# Minibinder variants against a DUF3717 protein

A phenylalanine on a helix marks the binding site on this target, a DUF3717 domain-containing protein from Burkholderiaceae. The site also takes in a loop carrying an aspartate and strands bearing arginines and hydrophobic side chains. All structures and binding effects here are computed, with no experimental measurement behind them.

Target sequence: MNDELIERVAAHIARYLERNPAAADTVEGVHAFWIGAQCAQESLDVTQAALEYLLEQGAIMNVPVGNRMLWRAIRQSDRAGP

Starting minibinder, 91 residues: MSKEEALRILKKHKDDFKDRLEMFKEMKEKGIDGSGIGESPARVAAAIYKELTGDDSFEKALKNVKDSKEYTDLMISLNEKLLERAEKLEN

Each variant is built on and compared with the current lead, initially the starting design.

## The two helices, from target Arg68 to Phe33

Here's what R20A+E22K does to this binder: it lowers predicted affinity. On binder helix 1, Arg20 forms a salt bridge with target Asp25, and Glu22 with target Arg68. Alanine has no charge and lysine may repel arginine, but the variant has no reliable pose and neither swap can be singled out.

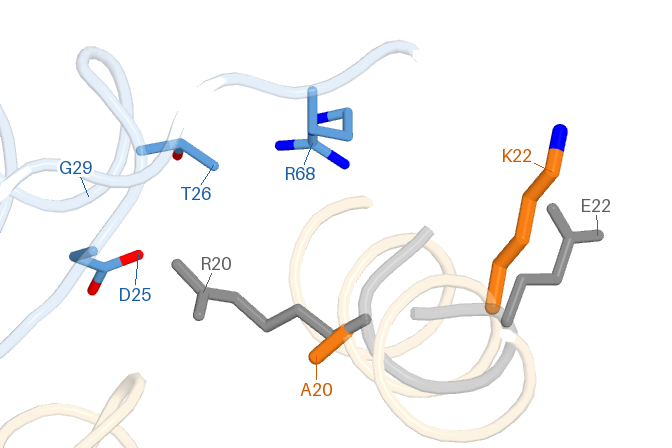
R20A+E22K near target Asp25 and Arg68, with old side chains gray, new ones orange and target residues blue. In every panel, a dashed line is a polar contact in that particular model; the text goes by what most predictions agree on, which may be fewer bonds.

Next is M23I+S40V, and predicted affinity worsens. Binder Met23 rests against target Arg68, while Ser40, on binder helix 2, meets target Phe33. Both replacements branch close to the backbone, which may suit these helices poorly, though the new geometry is uncertain.

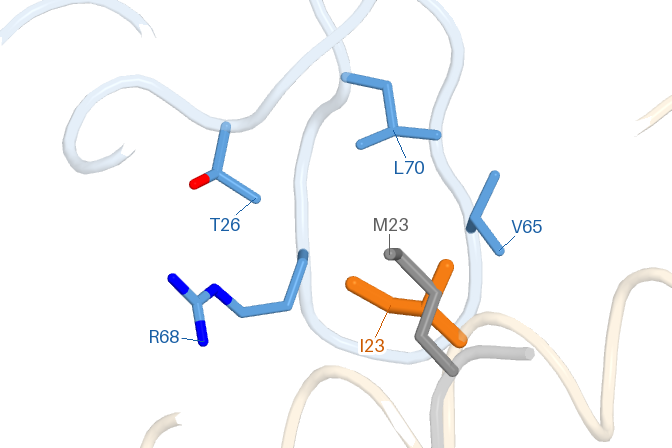
M23I with target Thr26, Val65, Arg68 and Leu70.

The thing to know about E39P is that it greatly weakens the predicted interaction. Glu39, on binder helix 2, hydrogen-bonds to target Tyr16 and lies against target Ala23. No dependable pose emerges, but proline cannot make that bond and may also distort the backbone.

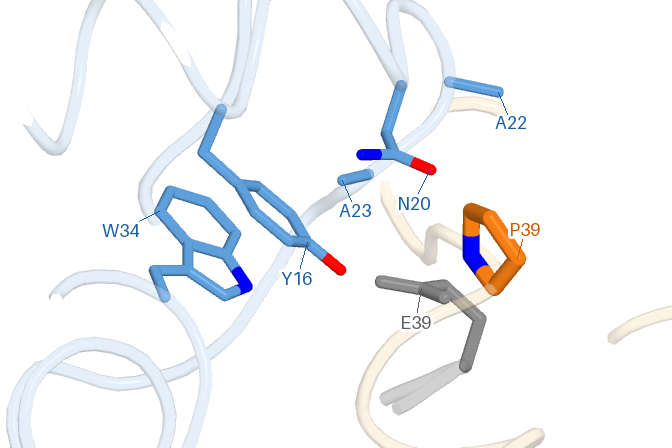
E39P with target Tyr16, Asn20 and Ala23.

If the binder takes E26W+E39R, the complex is expected to form less readily. Glu26, on binder helix 1, pairs with target Arg68 and hydrogen-bonds to the backbone of target Gly66. The swaps remove both that carboxylate and the one facing target Tyr16. Either loss could matter, and the new contacts are unresolved.

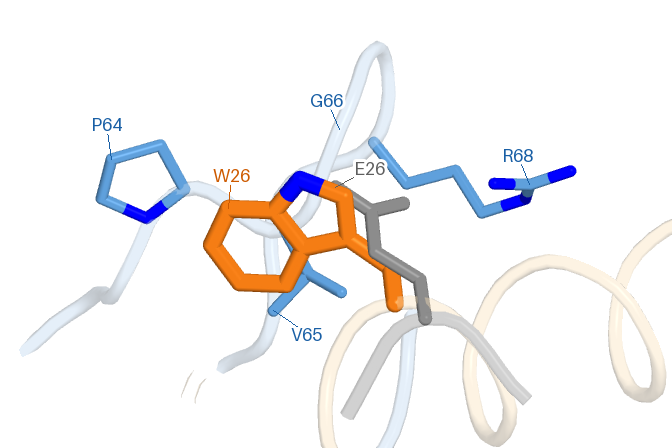
E26W with target Val65, Gly66 and Arg68.

The E26V variant underperforms the current lead in predicted binding. Its placement is uncertain, but valine can reproduce neither the salt bridge to target Arg68 nor the hydrogen bond to target Gly66. This suggests that binder Glu26 contributes in its own right.

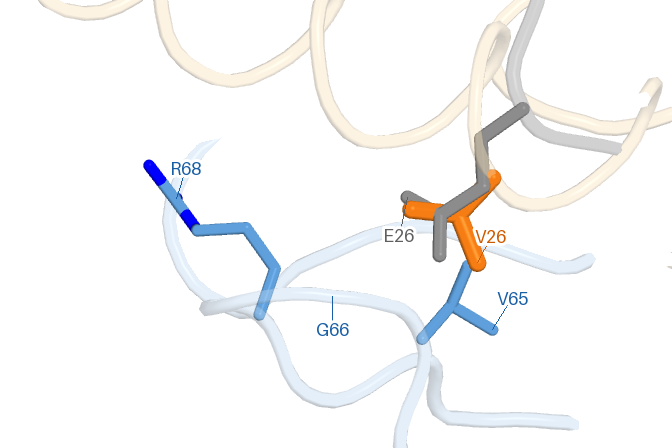
E26V with target Val65, Gly66 and Arg68.

Here's what S40W does: it sharply lowers predicted affinity. The binder's small Ser40 sits directly against target Phe33. Tryptophan probably needs more room than this spot offers, although there is no trustworthy pose to confirm a clash.

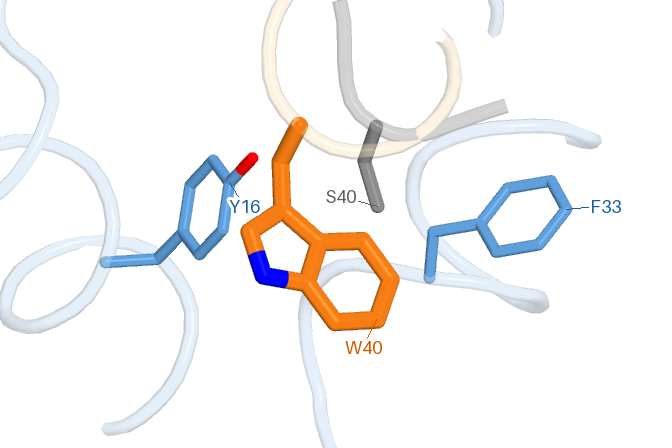
S40W with target Tyr16 and Phe33.

## Along helix 1

With D16L, predicted affinity improves, and this variant becomes the current lead. Binder Asp16 has no lasting contact, whereas Leu16 packs against target Phe33. A hydrophobic side chain plausibly suits the ring better than a carboxylate does. Elsewhere, binder Arg20 gains a hydrogen bond to target Thr26, and binder Ser35 loses its backbone bond to target Arg72.

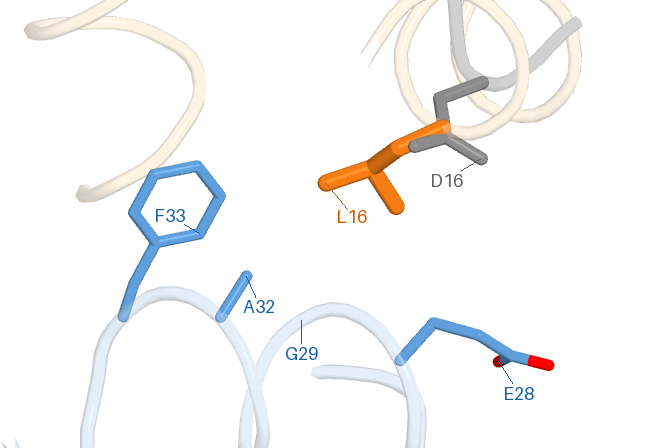
D16L with target Glu28, Ala32 and Phe33.

The thing to know about D19G is that it weakens the modelled interaction. Binder Asp19 lies against target Arg68 and forms a salt bridge with it, while glycine only grazes it. The bond from binder Arg20 to target Thr26 also goes. Lost charge pairing and a more flexible helix are both plausible costs.

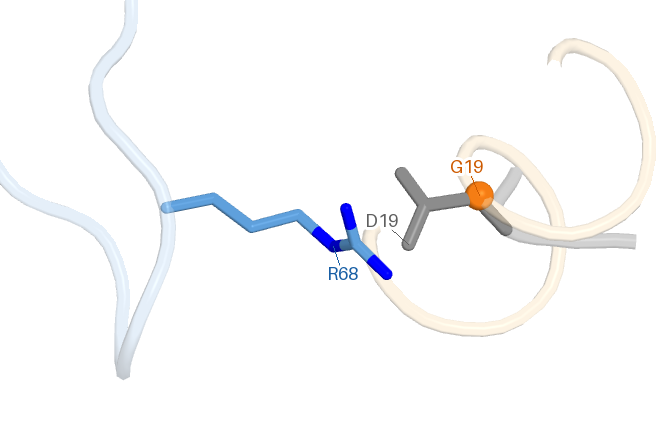
D19G with target Arg68.

If the binder takes M23E, the complex is predicted to form far less readily. Glutamate might seem a natural partner for target Arg68, but binder Met23 engages that residue through packing. A charge may be costly to bury here, though the variant cannot be placed with confidence.

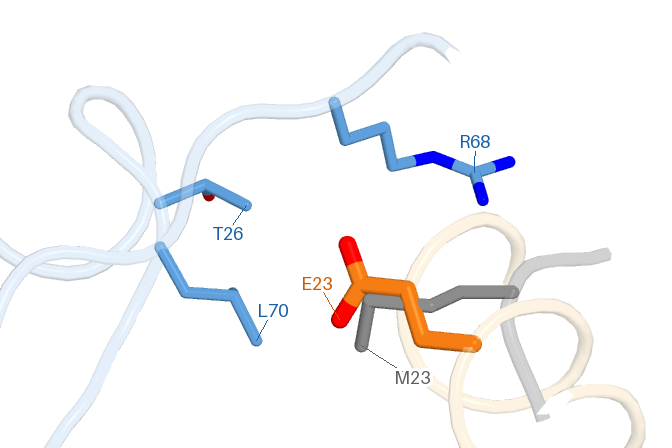
M23E with target Thr26, Arg68 and Leu70.

## The binder loop and the helix 1 face

The I37M variant trails the current lead in predicted binding. Both side chains reach from the binder loop to target Leu70. Binder Leu16 gains contact with target Gly29, but binder Arg20 loses its bond to target Thr26 and binder Ile32 leaves target Val65. The longer methionine may shift how the loop sits.

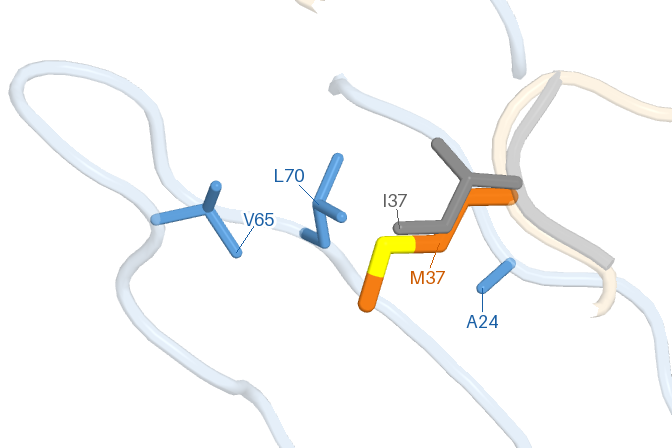
I37M with target Ala24, Val65 and Leu70.

Here's what H13D does: it lowers computed affinity. His13, on binder helix 1, lightly brushes target Ala32 and Phe33, and aspartate brushes only Phe33. Binder Arg20 again loses target Thr26. These small changes explain little, though a negative charge may be unwelcome beside a nonpolar patch.

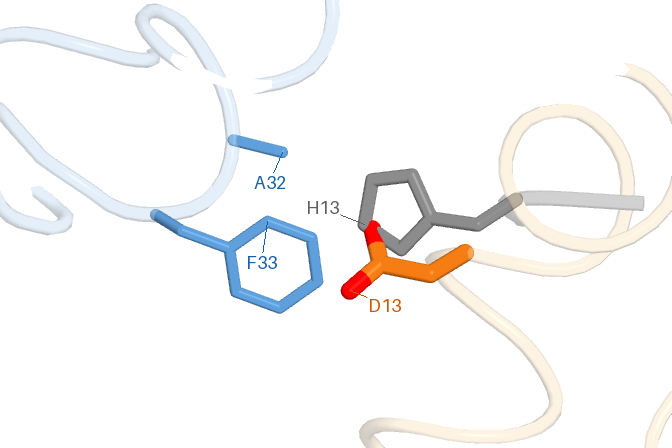
H13D with target Ala32 and Phe33.

With R20T, predicted affinity stays about the same, and the swap is not kept. Binder Arg20 bonds to target Asp25 and Thr26, whereas threonine makes no persistent contact. Binder Ile32 also leaves target Val65. Arginine's polar contacts apparently bring little net benefit, perhaps because water competes for them.

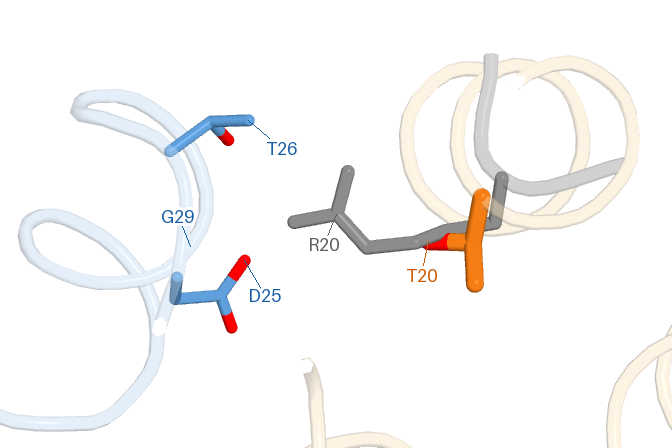
R20T with target Asp25, Thr26 and Gly29.

The thing to know about I37V is that it strengthens the predicted interaction, so it joins D16L in the current lead. Valine, one carbon smaller, meets target Leu70 just as isoleucine does. The contacts do not explain the gain, though a compact side chain may let the binder loop settle more easily.

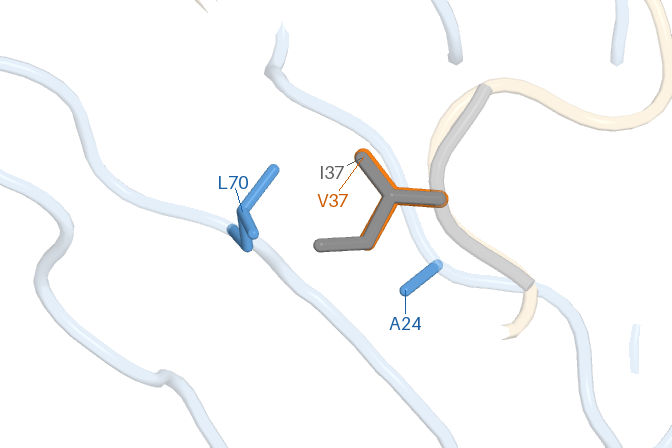
I37V with target Ala24 and Leu70.

## Around target Tyr16, Asp25 and Phe33

If the binder takes E22N+E39Y, the complex is expected to form less readily. Binder position 22 only skims target Arg68 here, before and after. Binder Tyr39 loses the glutamate's contacts with target Tyr16 and Ala23, which is the likelier cost, although neither swap is isolated. Binder Ser40 picks up a hydrogen bond to target Tyr16, while binder Arg20 loses its bond to target Thr26.

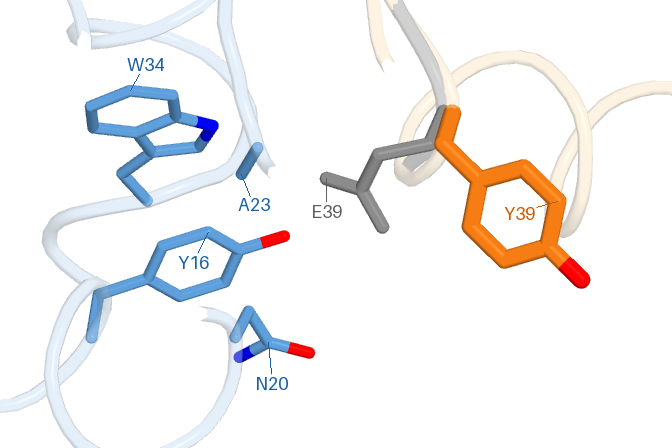
E39Y with target Tyr16, Asn20 and Ala23.

The S40A+P41M variant far outperforms the current lead in predicted binding, and both swaps carry forward. Both binder positions touch target Phe33 before and after. Binder Glu39 now also packs against target Tyr16, and binder Arg43 hydrogen-bonds to it. Binder Leu16, Arg20 and Ile32 lose contacts with target Phe33, Thr26 and Val65, respectively. A small alanine beside a flexible, hydrophobic methionine may seat helix 2 better, but the credit belongs to the pair.

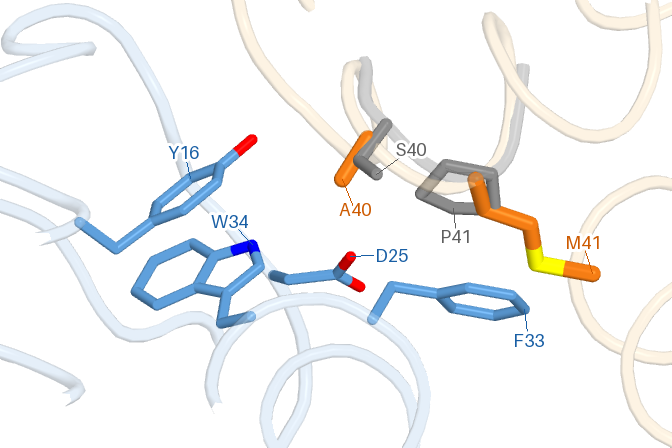
S40A+P41M with target Tyr16, Asp25, Phe33 and Trp34.

Here's what R20Y does: it raises predicted affinity and enters the current lead. Binder Tyr20 trades the salt bridge with target Asp25 for a hydrogen bond and lies against both Asp25 and Phe33. Binder Leu16 gains packing with target Glu28 and Phe33, and binder Phe17 also reaches Phe33. Since threonine roughly matches arginine in an earlier lead, the advantage probably comes from the ring's added packing.

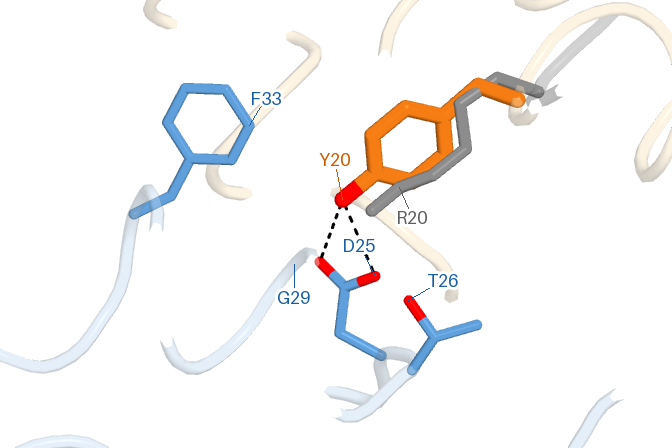
R20Y with target Asp25, Thr26 and Phe33.

With A40Y, predicted affinity worsens, so alanine stays. Binder Tyr40 touches target Tyr16 as well as Phe33, and binder Met23 gains target Thr26. However, binder Phe17 leaves target Phe33 and binder Arg43 loses its bond to target Tyr16. As with tryptophan, bulk here seems to disturb the fit.

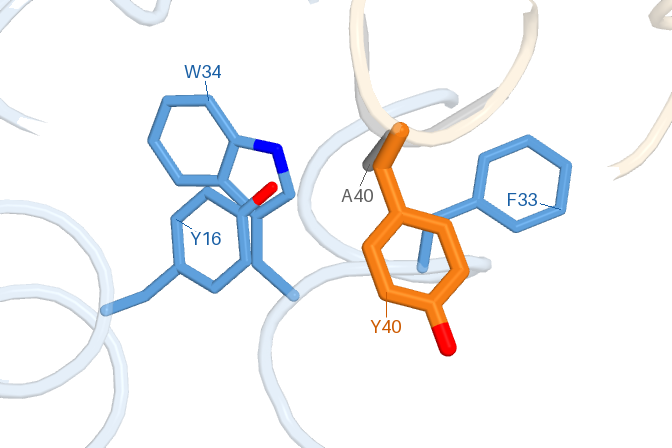
A40Y with target Tyr16, Phe33 and Trp34.

## The whole interface

The best design overall is D16L+R20Y+I37V+S40A+P41M. Its predicted binding is far better than that of the starting design, and its interface is modelled with confidence.

Final sequence: MSKEEALRILKKHKDLFKDYLEMFKEMKEKGIDGSGVGEAMARVAAAIYKELTGDDSFEKALKNVKDSKEYTDLMISLNEKLLERAEKLEN

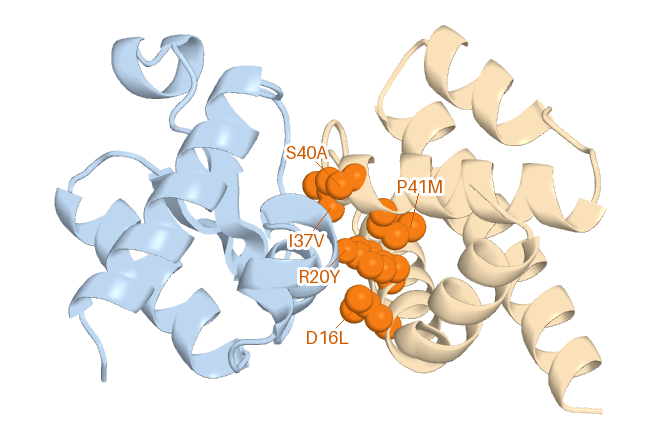
The final complex, with the target pale blue, the binder pale orange and side chains that differ from the start as orange spheres.

The predictions favor a largely nonpolar surround for target Phe33, supplied by binder His13, Leu16, Phe17, Tyr20, Ala40, Met41 and Val44. Within it, they prefer a hydrophobic residue at 16, a ring at 20 that can also hydrogen-bond to target Asp25, and a small residue at 40 paired with methionine at 41.

Along the target strands, they favor binder acids at 19 and 26 facing target Arg68, with Met23 packed alongside. Binder Glu22 also pairs with that arginine, but its separate value is untested. In the binder loop, compact Val37 suits target Leu70, while Gly36 and Gly38 make backbone hydrogen bonds with target Ala24. Binder Glu39 and Arg43 supply hydrogen bonds to target Tyr16.

The predictions disfavor bulky rings at binder position 40, acids at 13 or 23, methionine at 37, and giving up the carboxylates at 19, 26 or 39.